# Substitutions in a minibinder against TusD

A phenylalanine on a helix of TusD, a sulfurtransferase complex subunit from Gammaproteobacteria, offers its ring to a binder beside an open strand edge. A 63-residue minibinder is modelled covering this site with a strand and a helix. All structures and binding outcomes here are computed predictions, and none has been measured.

Target sequence: MPARTDTALKAAFHITAGPTERQALHSAWCFASALLQAGHSINRIFLQGDAVFLAAKPDPASPTRNENANQWEQLIAAWSLPATVCIGSAEQRALGDAHLRHGWSTGGLGDWVMACTEADRILQFTGER

Starting binder: QTVRFKREGKKWIITFPFPSEMMKLLKKLYKLFVRPPELESSGLMSPNEDEVDLTEEDIEELN

Folding the sequences together gives this model.
């Protein structure tokens, strides 16, 4: 069945799954990619908690691959997605603006609340923490 | 494991658990994203409920 919708929907993404929860981060990426391809829009990707490390430039001390982070950076760039790292969560983790990948910026919970107010769908991808 | 759909006025909040096997049903979850369970006519929610937890089996039975 071809993808078809009566009305384009606006989705806000809340991600709290950390970088070691690779399946959650990839599944969120797949869901985001699918809805964008179907003609819907994303008004905010908001990272909170350990998820803020998804926006971090590669850490030479980390043994893990950065495939999820690379894929998200590419998706954000390709679709010009509004991508926000919770400033409180970033400060708690010593993640400053200079550590952020292209397309990510810091913001507060007020940015998230505004996105929720305007969204048709609010998607939450949680982790163990 | 369940996916939670919560109705808030005209919007829906969809909460995915810690991520494993439910995301294998991504195409079916996408259909629910477009047309979430609404009212008792869908068979998934009663008119007095504003949220439902859907199991893998619930999602499979929709499509």
């Amino acid at each position: 069945m071809p993808a078809r919708t009566d009305t384009a929907l606006k989705a806000a993404f809340h991600i709290t799954a950390g970088p070691t929860e690779r399946q959650a981060l990839h599944s969120a990426w797949c869901f985001a990619s699918a809805l964008l391809q179907a003609g819907h829009s994303i008004n905010r990707i908001f990272l909170q908690g350990d998820a803020v490390f998804l926006a971090a430039k590669p850490d030479p001390a980390s043994p893990t691959r950065n495939e999820n982070a690379n894929q998200w950076e590419q998706l954000i760039a390709a679709w010009s997605l509004p991508a926000t790292v919770c400033i409180g969560s970033a400060e708690q983790r010593a993640l400053g603006d200079a550590h952020l990948r292209h397309g990510w910026s810091t913001g507060g919970l007020g940015d998230w609340v505004m996105a929720c107010t305007e969204a048709d769908r609010i998607l939450q991808f949680t982790g163990e923490r | 494991q369940t996916v939670r759909f919560k109705r808030e006025g005209k919007k829906w909040i969809i909460t995915f658990p810690f991520p494993s096997e439910m995301m294998k049903l991504l195409k079916k979850l996408y259909k629910l994203f477009v047309r979430p369970p609404e009212l008792e006519s869908s068979g998934l929610m009663s008119p007095n409920e504003d949220e439902v937890d859907l199991t893998e089996e619930d999602i499979e039975e929709l499509n």

Each variant is made from and compared with the template, the best design up to that point. Substituted positions always belong to the binder.

## 1. I to D at position 14

In the starting design, I14 lies in the binder's second strand, forms backbone hydrogen bonds with target I122 and Q124, and rests against L123 between them. The calculation strongly disfavors aspartate. No reliable bound arrangement emerges, probably because burying a charge against leucine is costly.

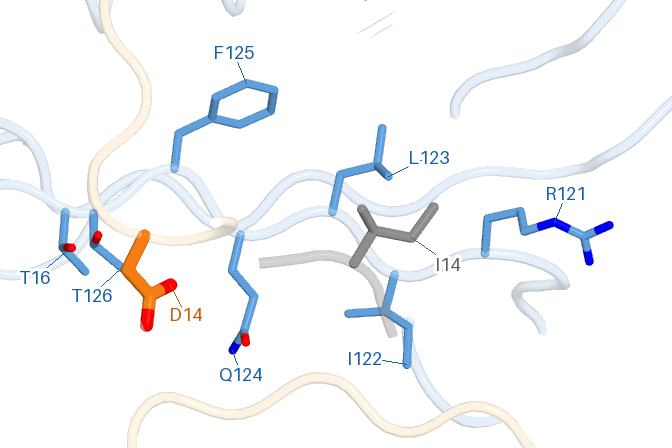
I to D at position 14, overlaid on the template's pose near target I122, L123 and Q124, with the old side chain gray, the new one orange and target residues blue. These views use one predicted model apiece and draw its polar contacts as dashes; the discussion ignores those that don't recur across predictions.

## 2. F to Q at position 33

F33, in the binder's first helix, touches target L9, A11, F31, L35, H40, R121 and L123, and its backbone hydrogen-bonds to R121. The glutamine variant is far less likely to bind, by the model. It cannot be placed with confidence, which suggests that this largely nonpolar hollow poorly accommodates an amide.

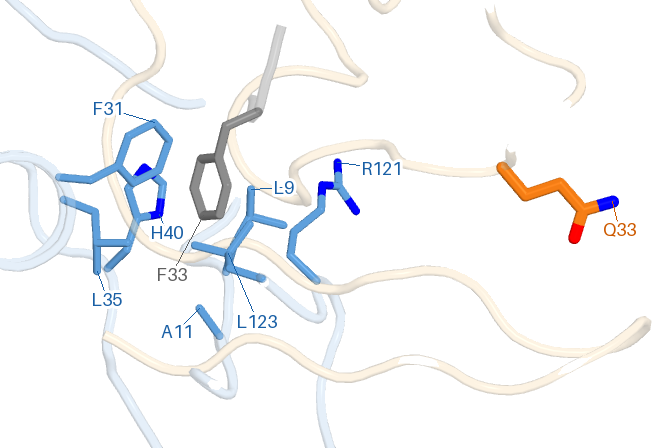
F to Q at position 33, overlaid on the template's pose among target L9, F31, L35 and L123.

## 3. L to F at position 26

L26, on the same binder helix, leans on target C30 and F31. With phenylalanine, the binder is predicted to bind more tightly, and this variant becomes the template. The ring meets target F31 and A34, and its broader surface may cover this nonpolar helix face more fully.

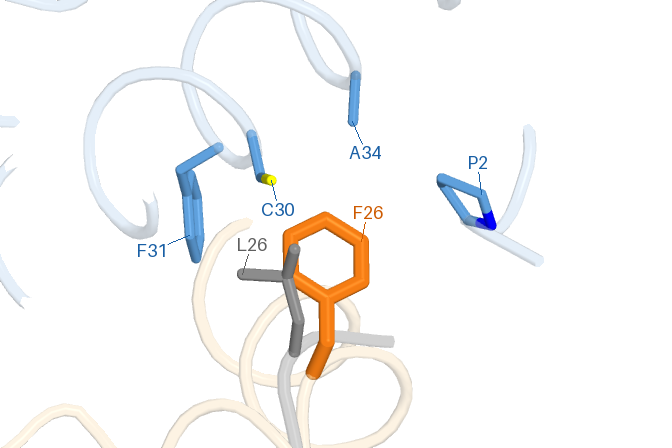
L to F at position 26, with target C30, F31 and A34.

## 4. P to E at position 37

P37 sits in the binder's second helix and has no lasting contact with TusD. Predicted binding is essentially unchanged, so the template stays. Glutamate finds no steady partner either, while binder F33 loses its contact with target L9.

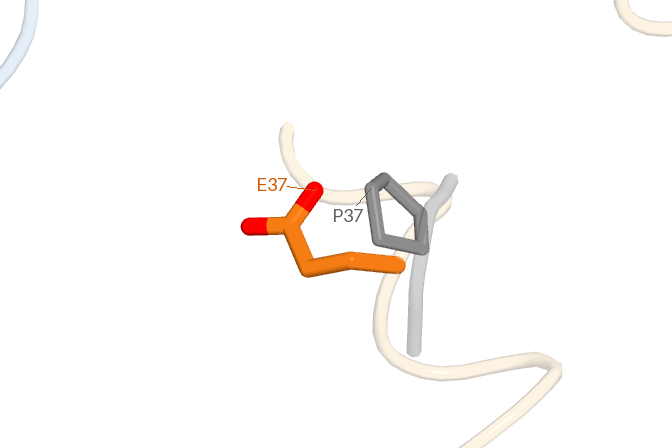
P to E at position 37, with no target residue near enough to show.

## 5. M to S at position 23

M23, in the binder's first helix, lies against target S27. Serine is disfavored by the calculation. It seems too short to keep a steady contact, and a new one between binder F16 and target L123 apparently does not compensate.

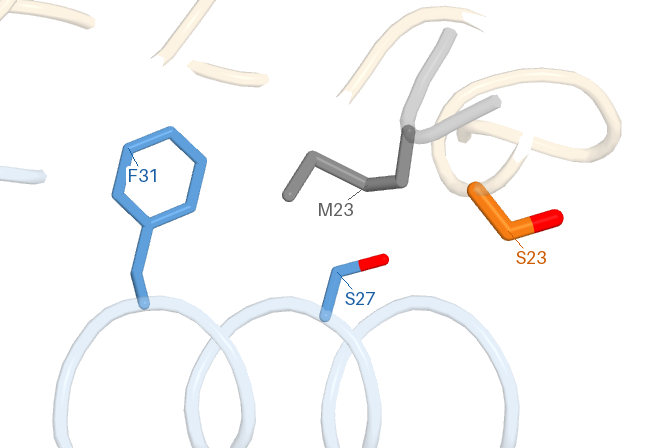
M to S at position 23, with target S27 and F31.

## 6. M to K at position 23

Lysine now replaces the same methionine beside target S27. This variant is predicted to bind much more weakly. Despite its similar length, lysine makes no persistent target contact, perhaps because its charged tip prefers water to the interface.

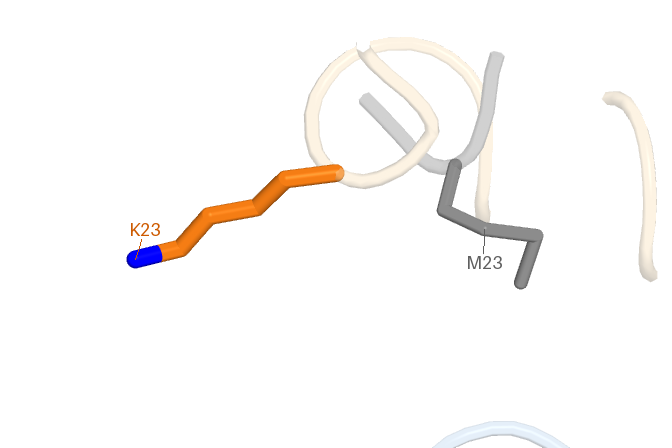
M to K at position 23, with the template overlaid on the variant's pose and no target residue in range.

## 7. I to W at position 13

I13, on the binder's pairing strand, touches target I122 and Q124. By the model, tryptophan makes binding less likely. It keeps both contacts and adds target C116, while binder K11 shifts from target D120 to I122 and the A119 backbone. The bulky ring may fit awkwardly, though the contacts alone do not explain the loss.

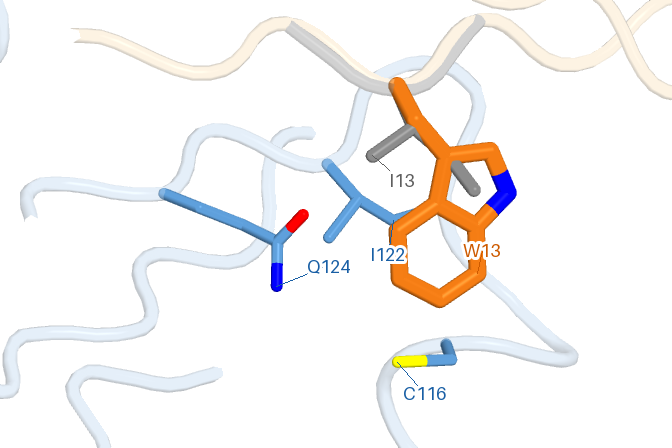
I to W at position 13, with target C116, I122 and Q124.

## 8. M to W at position 23

The template still has methionine against target S27, and here tryptophan takes its place. Weaker binding is predicted, and methionine stays. The ring reaches both Q23 and S27 of the target, so contact alone is not enough. Together, the three substitutions suggest a preference for a flexible, uncharged side chain of some length.

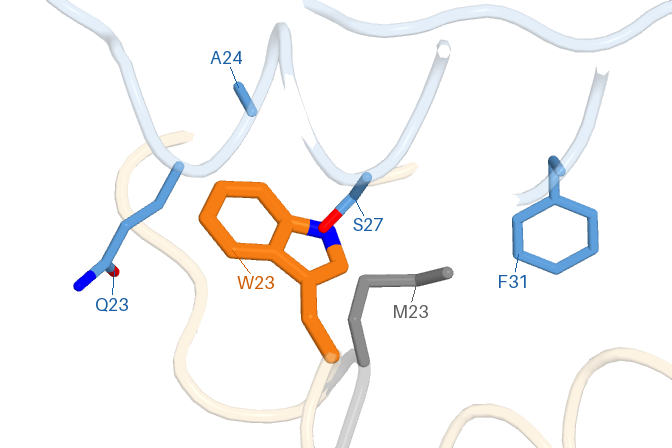
M to W at position 23, with target Q23, A24, S27 and F31.

## 9. F to Y at position 18

F18, in a binder loop, contacts target E21, G127 and E128. The calculation rates tyrosine about equally, and it is not carried forward. Y18 adds target A24, and the contact with target L123 passes from binder I14 to F16, which loses its backbone pairing with target T126. These shifts may offset one another.

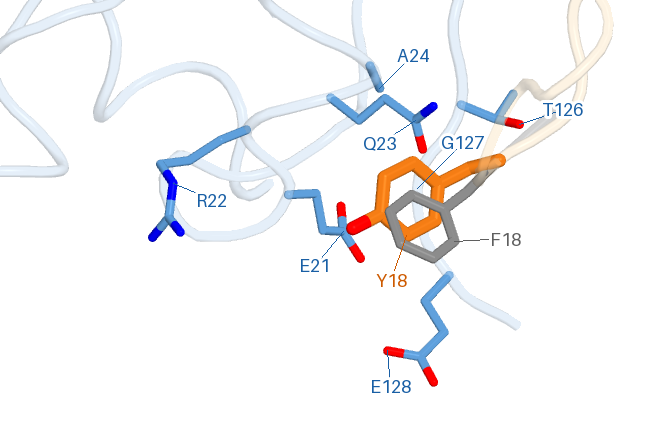
F to Y at position 18, with target E21, A24, G127 and E128.

## 10. I to V at position 14

Valine trims one carbon from I14, which packs against target L123. The variant is predicted to bind more weakly. Its backbone hydrogen bonds survive, but the L123 contact disappears, as does that of binder F33 with target A11. Taken with the aspartate result, this implies that the position needs both nonpolar character and sufficient reach.

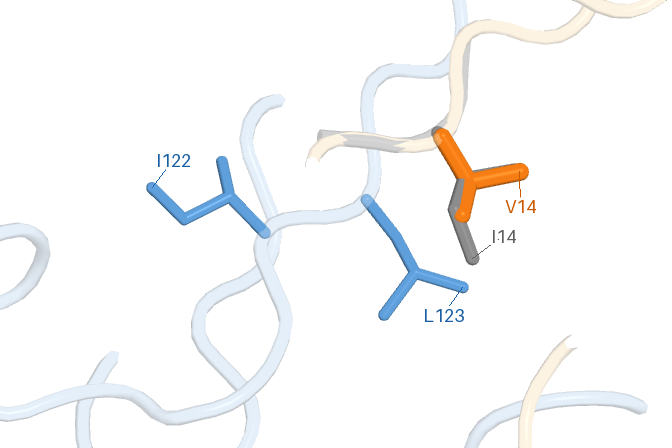
I to V at position 14, with target I122 and L123.

## 11. F to V at position 33

In the current template, F33 touches target L9, A11, F31, L35, R121 and L123. Valine is favored by the calculation and enters the template. It keeps the L123 contact and the backbone hydrogen bond to R121. Binder V34 now reaches target L9, while binder F16 loses a hydrogen bond to target T126. The contacts do not account for the gain, but a compact nonpolar group may seat the helix more comfortably.

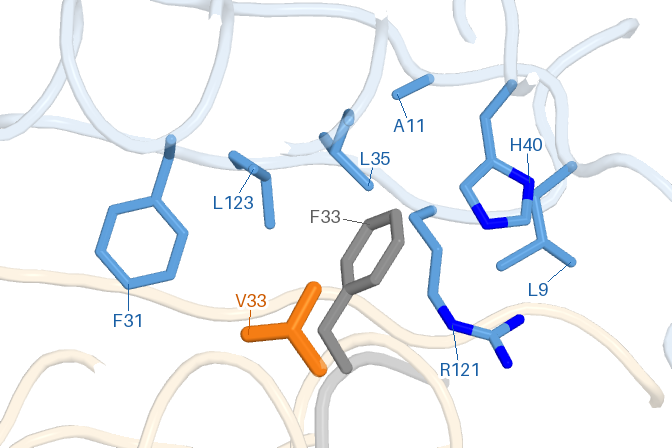
F to V at position 33, with target L9, F31, R121 and L123.

## 12. P to E at position 37

Glutamate again replaces P37, which still lacks a steady target contact, this time in a template carrying V33. Tighter binding is predicted, and the substitution is kept. E37 itself holds no contact, but binder F16 gains packing with target L123 and regains its hydrogen bond to T126. Binder P19 and S20 lose touch with target A24 and Q23, respectively. The effect seems indirect and dependent on the surrounding sequence, since the same substitution is neutral in variant 4.

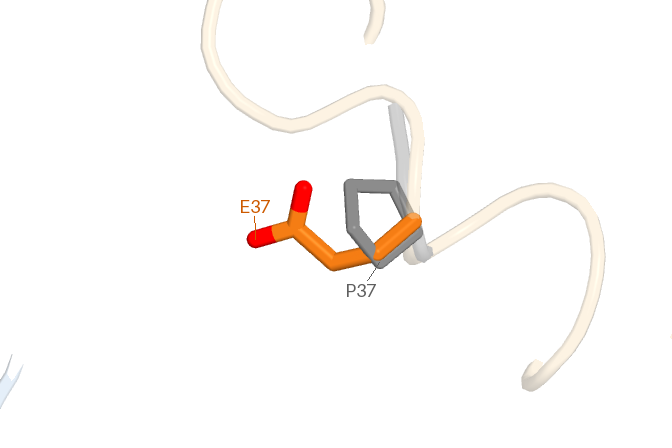
P to E at position 37, with no target residue close enough to draw.

## 13. F to N at position 16

F16, on the pairing strand, nestles against target F31, L123 and F125, and its backbone bonds to target Q124 and T126. Binding becomes far less likely, by the model. The asparagine variant has no dependable placement, plausibly because a small polar group cannot replace a ring that bridges the target's helix and strand.

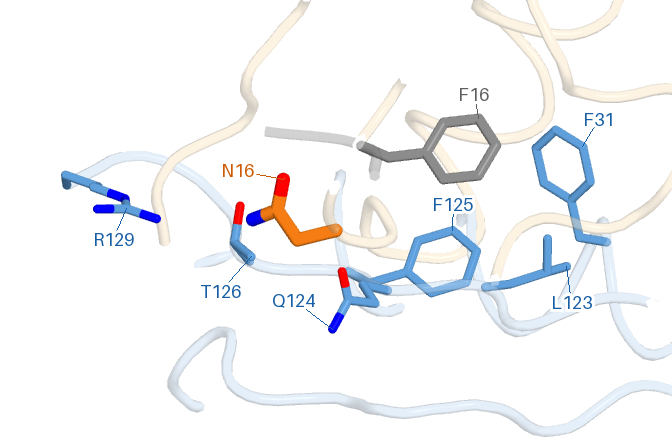
F to N at position 16, overlaid on the template's pose near target F31, L123 and F125.

## 14. P to S at position 19

P19, in a binder loop, only grazes target Q23. Serine leaves predicted binding about where it is, and the template keeps proline. The new residue has no stable contact, consistent with a peripheral position.

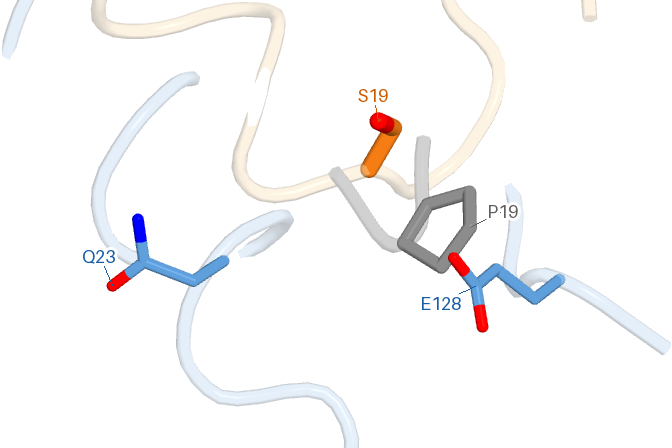
P to S at position 19, with target Q23 and E128.

## 15. V to S at position 33

The template's V33 rests on target F31 and L123, with its backbone bonded to target R121. Serine is heavily disfavored by the calculation. The hydrogen bond persists, but the packing is gone. As with glutamine, the likely problem is a polar group in a nonpolar hollow.

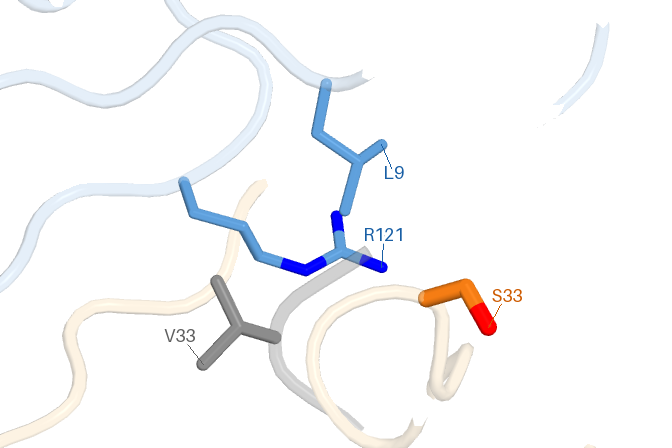
V to S at position 33, with the template overlaid on the variant's pose near target L9 and R121.

## 16. K to T at position 11

K11, on the pairing strand, hydrogen-bonds to the backbone of target C116 and T117 and touches target D120. The model finds the threonine variant about as likely to bind, so lysine remains. T11 bonds to the target's A119 backbone and contacts its I122, apparently an even trade.

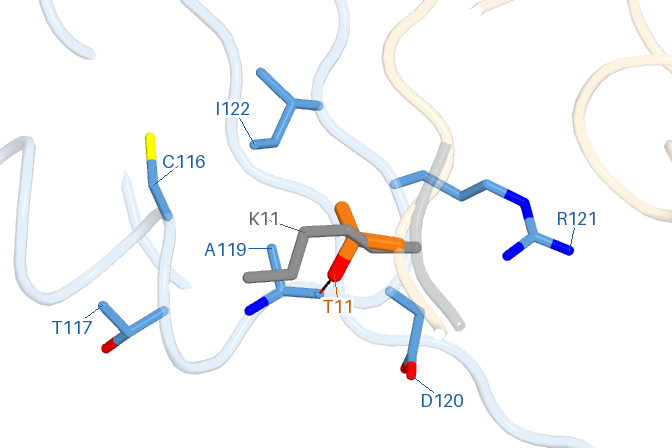
K to T at position 11, with target C116, T117, A119, D120 and I122.

## 17. I to Y at position 13

Tyrosine replaces I13, which lies over target I122 and Q124. The calculation shows no clear preference, and the template stands. Y13 retains only the I122 contact, which binder K11 now shares. A single ring may be easier to accommodate here than tryptophan's fused pair.

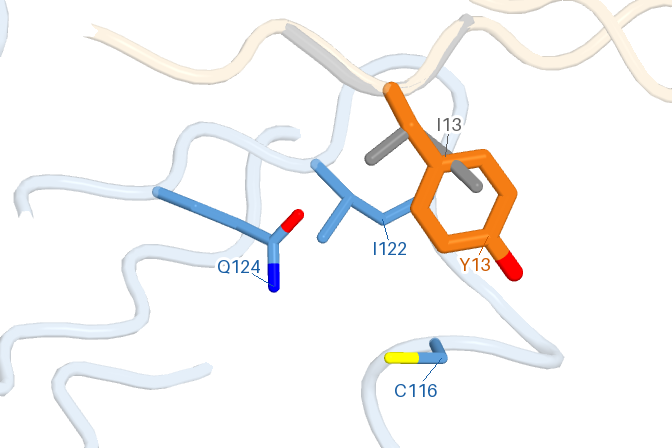
I to Y at position 13, with target C116, I122 and Q124.

## 18. M to S at position 22

M22, in the loop before the binder's first helix, brushes target S27 and F31. The variant is predicted to bind about as tightly as the template and is not adopted. Serine has no steady contact, but binder E21 now touches and hydrogen-bonds to target Q23. The methionine probably contributes little.

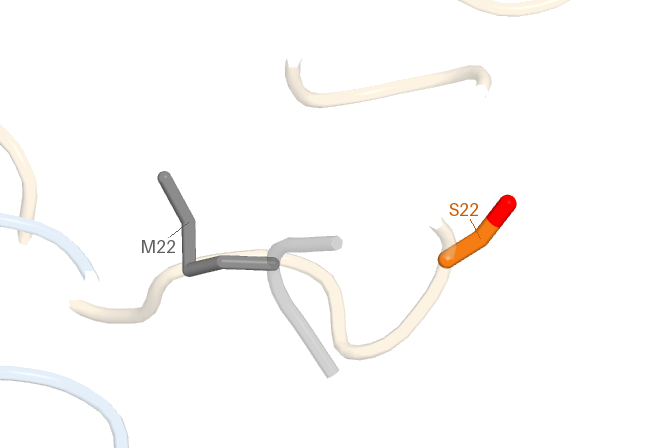
M to S at position 22, with the template overlaid on the variant's pose and no target residue close enough to show.

## What the predictions favor

The best design is variant 12, which combines L to F at position 26, F to V at position 33 and P to E at position 37. It is predicted to bind far more tightly than the starting binder, and its interface is modelled with confidence.

Final binder: QTVRFKREGKKWIITFPFPSEMMKLFKKLYKLVVRPEELESSGLMSPNEDEVDLTEEDIEELN

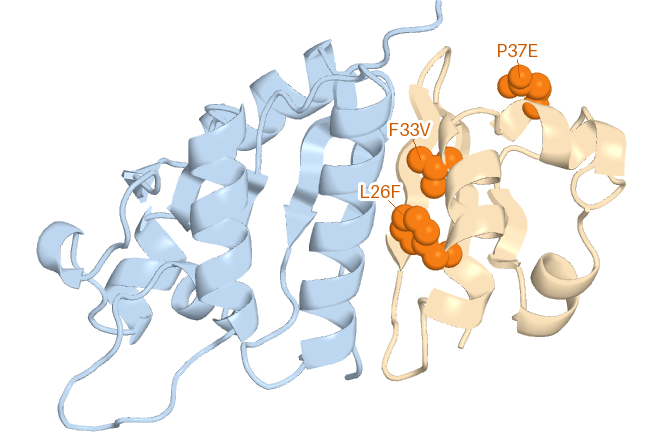
The whole final complex, with TusD pale blue, the binder pale orange and side chains that differ from the start as orange spheres.

The predictions favor a binder strand whose backbone, at positions 12, 14 and 16, pairs with the target edge from D120 to T126. Side chains appear to matter alongside this pairing: isoleucine at 14 reaches target L123, and phenylalanine at 16 spans target F31, L123 and F125.

On the binder helix, the predictions favor nonpolar residues matched to the available space: flexible methionine at 23, aromatic phenylalanine at 26 and compact valine at 33. The last two join binder L29 and Y30 around target F31. Glutamate at 37 is favored only in the template with V33, while positions 11, 18, 19 and 22 tolerate the substitutions tried.

By the model, the main thing to avoid is a polar or charged side chain at 14, 16, 23 or 33. Shortening the isoleucine at 14 is also disfavored, as is tryptophan at 13 or 23, even though it touches more of the target.